A helical minibinder against an alkyl sulfatase dimerisation domain-containing protein

The binder covers a largely helical surface of its target, a bacterial alkyl sulfatase dimerisation domain-containing protein, where leucines and aromatic side chains lie among charged residues. It is a 91-residue minibinder that meets this surface with its first and third helices. Every structure and every effect on binding described here comes from computation, not experiment.

Target sequence: MATELANLSGGAENLMIRALELIESGDIRMACHLADFAGWAAPEDPQIHANRATIYERRRKSELSLMSKGIFKGAARESQAIADKK

Starting binder sequence: QSLASAFKELFSAFLELIDSYVEVQRTGSPDARERLEATQERFERALERFEEAAEEAAESGSDDEDRKERRRLKRLARKMREIFDYVLGRN

A model of the two together, with the target as the first chain:
Amino acid sequence: MATELANLSGGAENLMIRALELIESGDIRMACHLADFAGWAAPEDPQIHANRATIYERRRKSELSLMSKGIFKGAARESQAIADKK
Amino acid sequence: QSLASAFKELFSAFLELIDSYVEVQRTGSPDARERLEATQERFERALERFEEAAEEAAESGSDDEDRKERRRLKRLARKMREIFDYVLGRN
Repeated sequence: MATELANLSGGAENLMIRALELIESGDIRMACHLADFAGWAAPEDPQIHANRATIYERRRKSELSLMSKGIFKGAARESQAIADKK
Repeated sequence: QSLASAFKELFSAFLELIDSYVEVQRTGSPDARERLEATQERFERALERFEEAAEEAAESGSDDEDRKERRRLKRLARKMREIFDYVLGRN
């Protein structure tokens, strides 16, 4: 149990690094997918969720639809709340 | 093969798949594309082995803790497959 959780946490951090690199290359959609996985793998990790919030704010800014912006803002707020509970 | 061991192999293959995908996005090099293809094949085989191990674990009978862990690992595996499908759609 503990060893498996440690392996997932380390892998989740690596995937988040890749997600942030994908933001820089403009692949925001894949970055969100990796951030979602990392959030599932580390559901209470404040750094993981702070990064997911950042990624979804970037997704929100790239959208033209007010409805889509609201959805991605909601996802960002959800992760920021988890990150703030540290 | 145990479920935990099969999941470790699957997750390792997934990390390499993502590393290769990112490298293709950054460089576009022929070497990066070859590595991505290899990691795609490795991930597919690891996923098949994980699914077989999960079937065997379900059939052998197990306590509540094992069932809970099996469900969690299957959930994570489904998300990895979803991401894998997106990688294929871009290649």

Each step makes one or two mutations in the binder and compares the variant with the parent sequence, the best design up to that point.

Step 1. Does L73R favor or disfavor binding? It is predicted to favor it. In helix 3, Leu73 has no steady contact with the target, whereas arginine forms a salt bridge with target Glu4, which binder Phe7 now also touches. The added charge pair probably explains the gain, and L73R is carried forward.

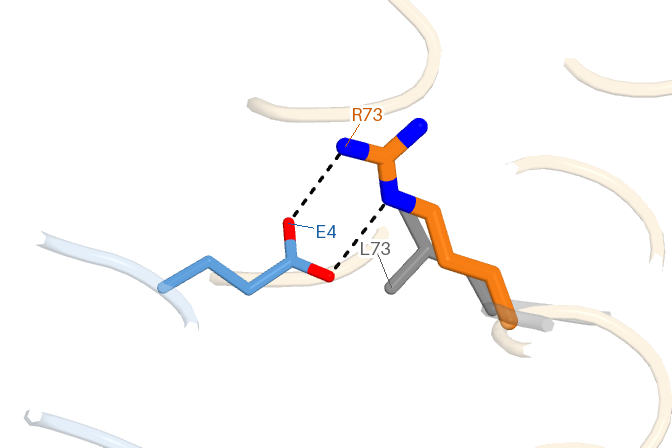
L73R beside target Glu4, with the old side chain in gray, the new one in orange and target residues in blue. The close-ups each come from a single predicted structure, whose polar contacts are dashed; the discussion ignores those that don't recur across predictions.

Step 2. After R26K and R75K, does the binder attach better? Yes, in the model it does. Arg26 in helix 1 has no steady partner, while lysine pairs with target Glu21, despite the like charge of target Arg18 nearby. In helix 3, position 75 stays against target Trp40, and Lys79 gains a hydrogen bond to target His33. Neither mutation can be credited alone; both join the parent sequence.

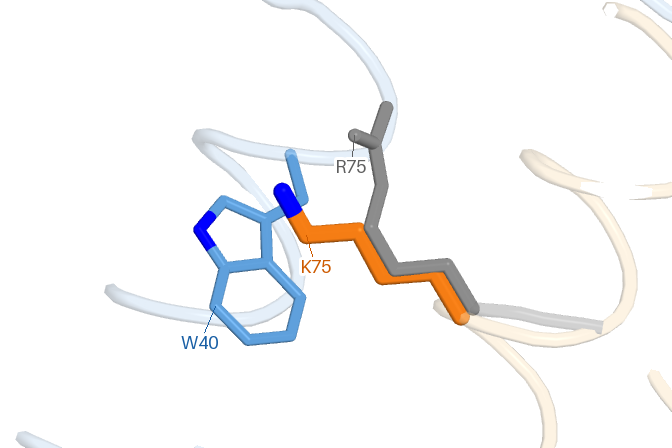
R75K with target Trp40.

Step 3. Does the variant with Y21L and M80L outperform the parent sequence? No, it is predicted to bind far worse. Tyr21 in helix 1 lies against target Leu22 and Met30 and hydrogen-bonds to Asp27; leucine keeps only Met30. Position 80 in helix 3 still meets target Phe37. Losing the tyrosine's reach and hydroxyl is a plausible cause, though both mutations may contribute.

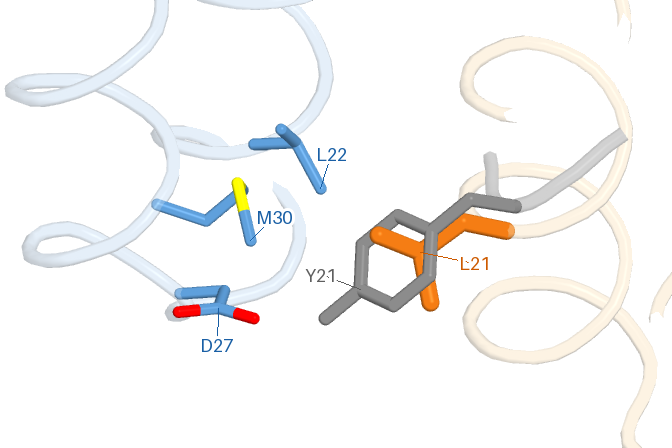
Y21L with target Leu22, Asp27 and Met30.

Step 4. Would a variant with F7Y and K75L bind better or worse? Much worse, by prediction. Phe7 in helix 1 rests on target Glu4 and Leu8, and Lys75 on target Trp40, but neither replacement holds a steady contact. Binder Lys79 also lets go of target His33. The blame cannot be divided between the two mutations.

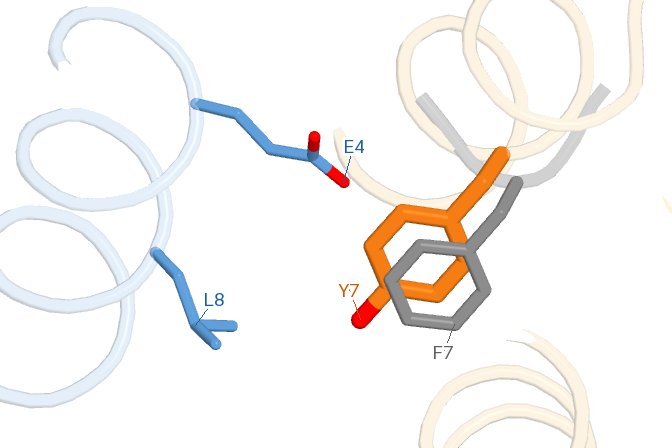
F7Y with target Glu4 and Leu8.

Step 5. How does F11Y change affinity? It probably leaves the computed affinity unchanged. In helix 1, tyrosine keeps the phenylalanine's contacts with target Leu8, Gly11 and Phe37 and adds hydrogen bonds to the backbone of Leu8 and Ala12. These may merely repay the cost of taking a hydroxyl out of water. The parent sequence keeps Phe11.

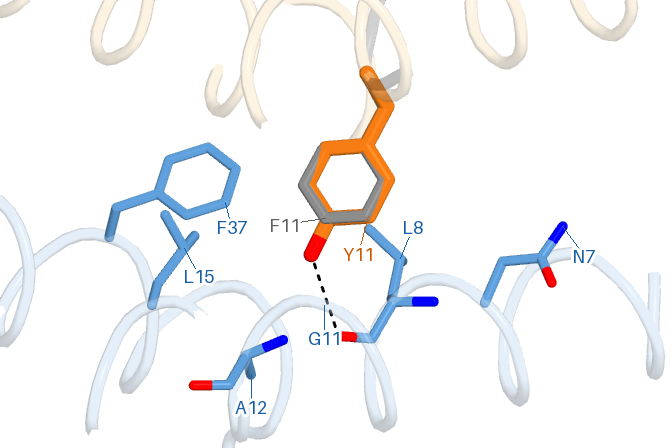
F11Y among target Asn7, Leu8, Gly11, Ala12, Leu15 and Phe37.

Step 6. What happens to predicted affinity with M80W? It falls sharply. Tryptophan touches target Phe37 as methionine does, but binder Arg73 loses its salt bridge, Leu76 leaves target Leu8, and Ile18 leaves target Leu15. The bulky, rigid ring seems to unsettle the surrounding interface.

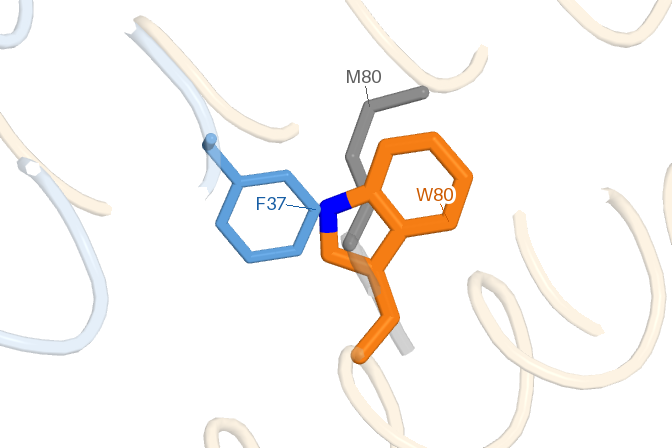
M80W with target Phe37.

Step 7. Do I18W and Y86R together favor or disfavor binding? They strongly disfavor it in the prediction. Ile18 in helix 1 nestles against target Leu15, Arg18 and Leu34, while Tyr86 in helix 3 covers target Arg29, Met30 and His33 and hydrogen-bonds to Asp27. The variant cannot be placed reliably, so its contacts are unknown. Crowding by tryptophan and repulsion from target Arg29 are both conceivable.

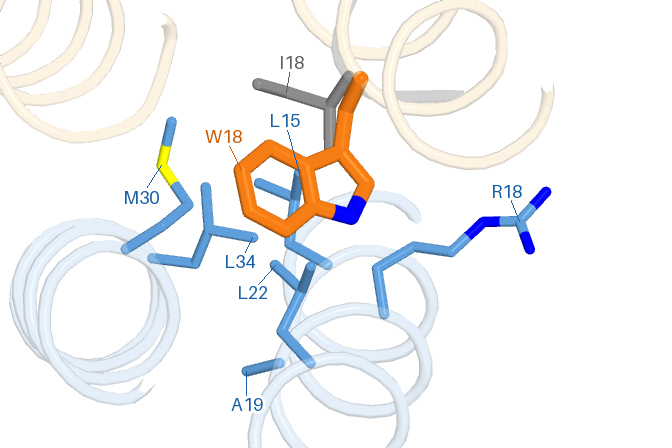
I18W, with the variant laid onto the parent's pose, among target Leu15, Arg18, Ala19, Leu22, Met30 and Leu34.

Step 8. With L76S and Y86W, does the binder attach better than before? No, it is expected to attach less well. Leu76 in helix 3 touches target Leu8, Phe37, Trp40 and Ala41; the small, polar serine reaches only Trp40. Trp86 gives up target Asp27 and Met30, though it hydrogen-bonds to His33. Either loss could account for the decline.

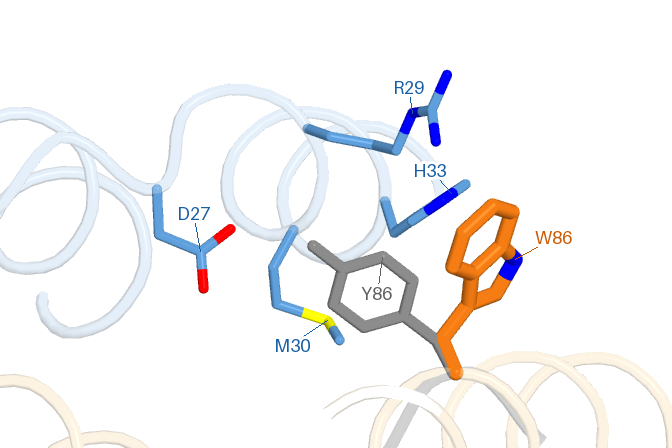
Y86W with target Asp27, Arg29, Met30 and His33.

Step 9. Does the L15F variant outperform the parent sequence? No, it underperforms in the model. Binder Leu15, in helix 1, fits against target Gly11 and Leu15. Phenylalanine trades Gly11 for target Asn14, and binder Phe7 loses target Glu4. The larger ring may sit less snugly over the glycine.

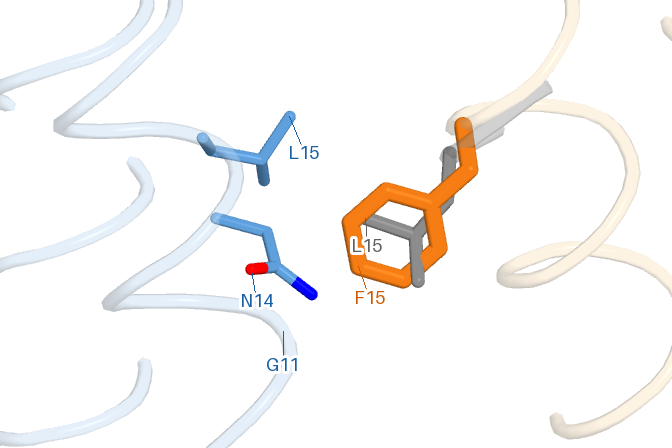
L15F with target Gly11, Asn14 and Leu15.

Step 10. Is binding better or worse with K8Y and F14I? Predicted binding drops steeply. In helix 1, Tyr8 rests on target Asn7, which lysine only grazes. Phe14 spans target Leu15 and Phe37, but isoleucine reaches only Phe37, and binder Leu76 loses target Leu8. Thinner hydrophobic packing is a likely cause, although the mutations are not separated.

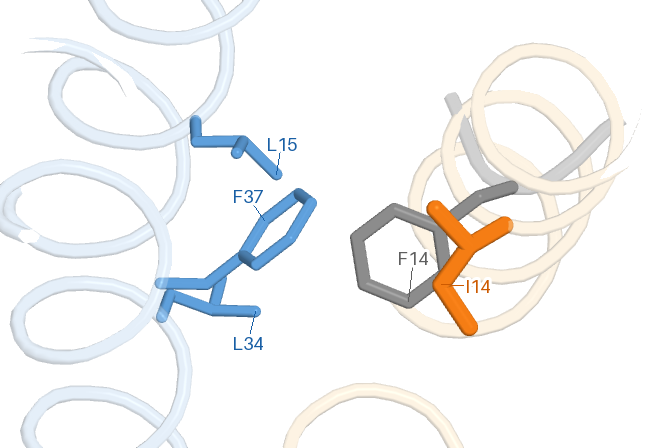
F14I with target Leu15, Leu34 and Phe37.

Step 11. How does Y21S affect affinity? It lowers the computed affinity greatly. Serine loses target Leu22 and the hydrogen bond to Asp27, and scarcely reaches Met30, which binder Ile83 also leaves. As with leucine in step 3, a shorter side chain apparently cannot replace a ring that both covers nonpolar surface and carries a hydroxyl to the aspartate.

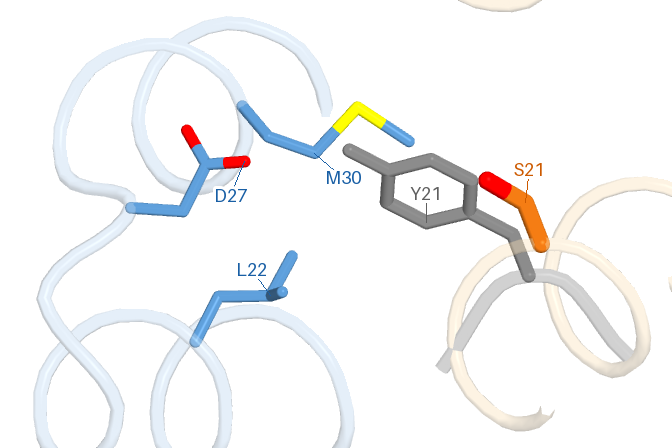
Y21S with target Leu22, Asp27 and Met30.

Step 12. What change in predicted affinity follows F11Q and F14I? It falls a long way. Gln11 retains target Leu8 but loses Gly11 and Phe37, and Ile14 again misses target Leu15. Removing two neighboring rings probably hollows out the hydrophobic center, though their separate shares are unknown.

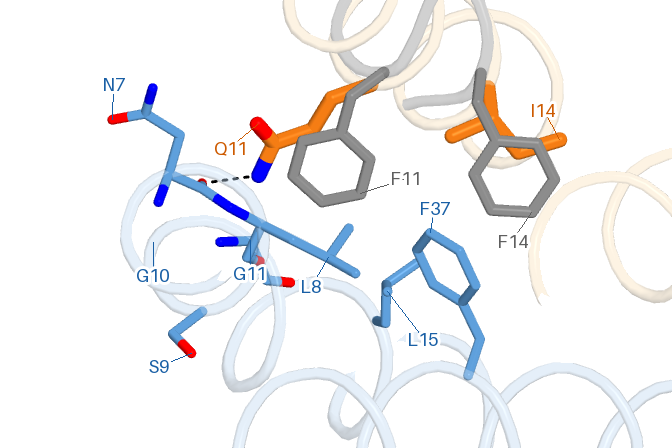
F11Q and F14I with target Asn7, Leu8, Ser9, Gly10, Gly11, Leu15 and Phe37.

Step 13. Does K8R favor or disfavor binding? It is predicted to do neither. Both lysine and arginine only brush target Asn7, so this exchange of positive side chains at the rim changes little. Lys8 stays.

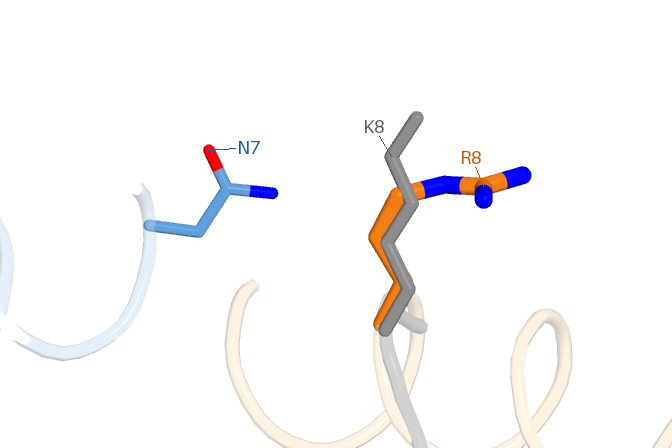
K8R beside target Asn7.

Step 14. After I18M and L76I, does the binder attach better? No, it attaches far less well in the model. Met18 keeps target Leu15 and Leu34 but loses Arg18. Ile76 holds only target Phe37, giving up Leu8, Trp40 and Ala41. Both replacements are hydrophobic, which suggests that shape matters at one or both sites.

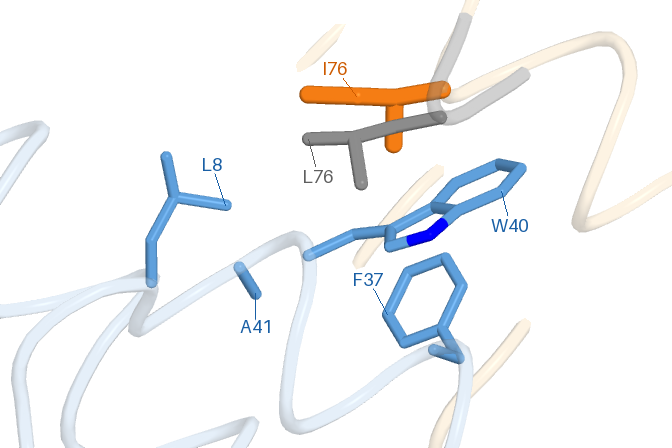
L76I with target Leu8, Phe37, Trp40 and Ala41.

Step 15. Does Y86W on its own outperform the parent sequence? No, it is predicted to bind worse. Tryptophan still covers target Arg29, Met30 and His33, but the hydrogen bond to Asp27 goes, as does the one from binder Lys79 to target His33. The tyrosine hydroxyl therefore seems useful, and Y86W may explain some of the decline in step 8.

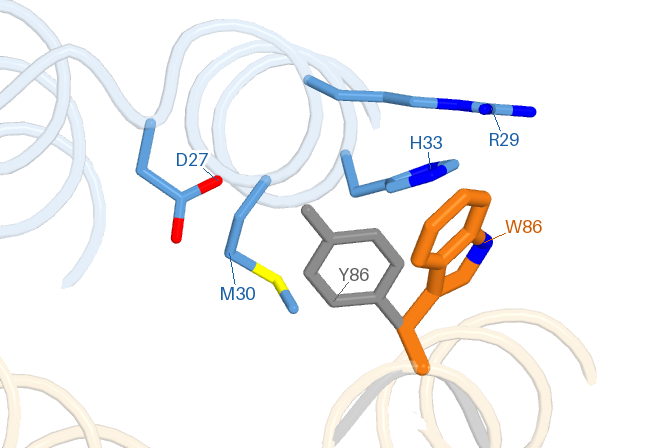
Y86W alone, with target Asp27, Arg29, Met30 and His33.

Step 16. Would a variant with M80L and V87M bind better or worse? Worse, according to the prediction. Leu80 keeps target Phe37, and Met87 settles against target Met30, which valine hardly reaches. However, binder Phe14 shifts from target Phe37 to Leu34, as it does in step 3. M80L is common to both steps and may disturb that packing, but it is not tested alone.

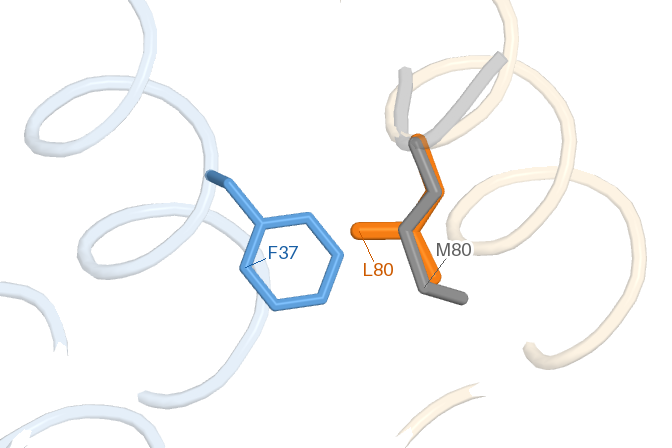
M80L with target Phe37.

Step 17. How do K8L and F14Q change affinity? They lower the modelled affinity markedly. Leu8 gains packing against target Glu4 and Asn7, but polar Gln14 loses target Phe37 and only skims Leu15. Every variant lacking Phe14 fares badly, which points to a need for its ring, although each carries a second mutation.

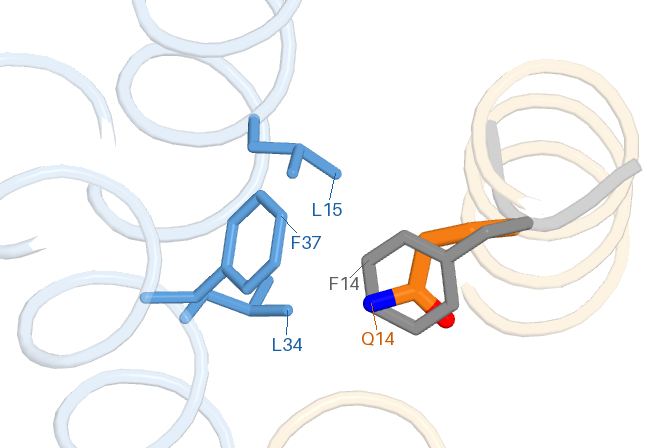
F14Q with target Leu15, Leu34 and Phe37.

Step 18. What does K79Q do to predicted affinity? It falls. Lys79 in helix 3 lies along target Phe37 and Trp40, hydrogen-bonds to His33 and forms a salt bridge with Asp36. Shorter, neutral glutamine keeps only Phe37 and Trp40. A salt bridge between binder Arg90 and target Asp27 appears, but seemingly does not compensate.

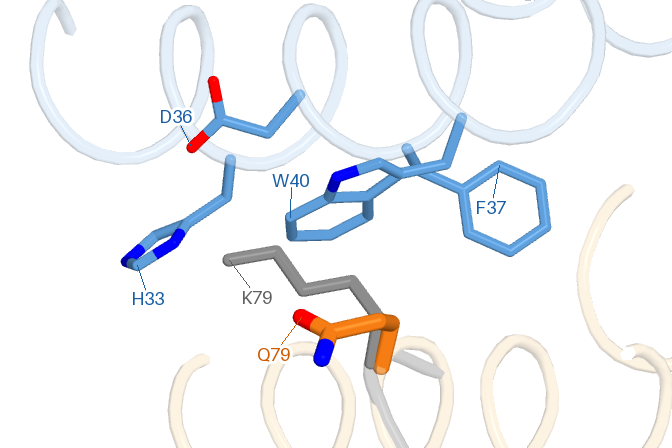
K79Q with target His33, Asp36, Phe37 and Trp40.

Step 19. Do I83Y and Y86F favor or disfavor binding? They are predicted to disfavor it heavily. Ile83 in helix 3 fits against target Met30, His33 and Leu34, where tyrosine may be too large, and Phe86 lacks the hydroxyl that bonds to target Asp27. The variant has no dependable modelled position, so contacts cannot confirm either explanation.

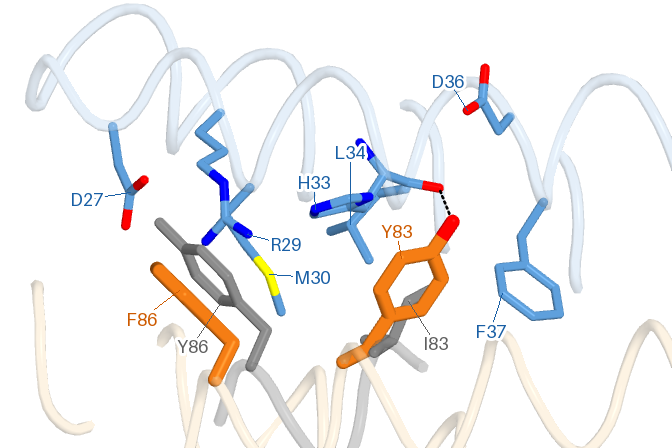
I83Y and Y86F with target Asp27, Arg29, Met30, His33, Leu34, Asp36 and Phe37.

The best design overall is the one from step 2, carrying R26K, L73R and R75K. It is predicted to bind far better than the starting binder, and its interface is modelled with confidence.

Final binder sequence: QSLASAFKELFSAFLELIDSYVEVQKTGSPDARERLEATQERFERALERFEEAAEEAAESGSDDEDRKERRRRKKLARKMREIFDYVLGRN

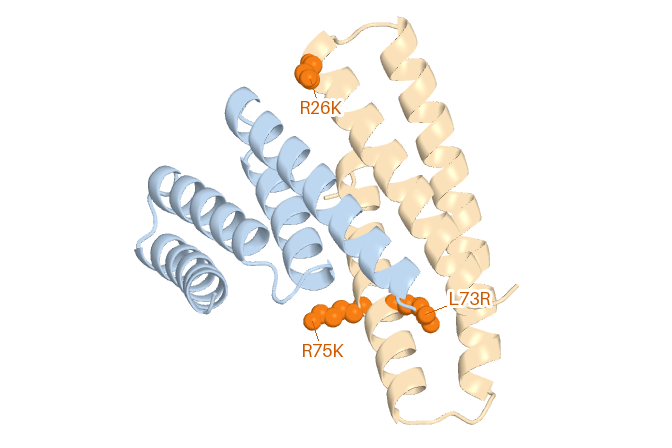
The whole final complex, with the target in pale blue, the binder in pale orange and the side chains that differ from the start as orange spheres.

For this target, the predictions favor a closely fitted hydrophobic center over its Leu8, Gly11, Leu15, Leu34 and Phe37. The binder supplies aromatic rings through Phe7, Phe14 and either phenylalanine or tyrosine at position 11, with nonaromatic packing from Leu15, Ile18, Leu76, Met80 and Ile83. Support for several of these comes only from paired mutations.

Around that center, the predictions favor binder Tyr21 and Tyr86, both hydrogen-bonded to target Asp27, and long positive side chains facing acidic residues: binder Arg73 at target Glu4, Lys79 at Asp36 and possibly Lys26 at Glu21. Binder position 8 accepts lysine or arginine. The models argue against adding bulk at binder positions 15 and 80, replacing either Asp27-binding tyrosine, removing the charge at 79, or trading central hydrophobic residues for smaller or polar ones.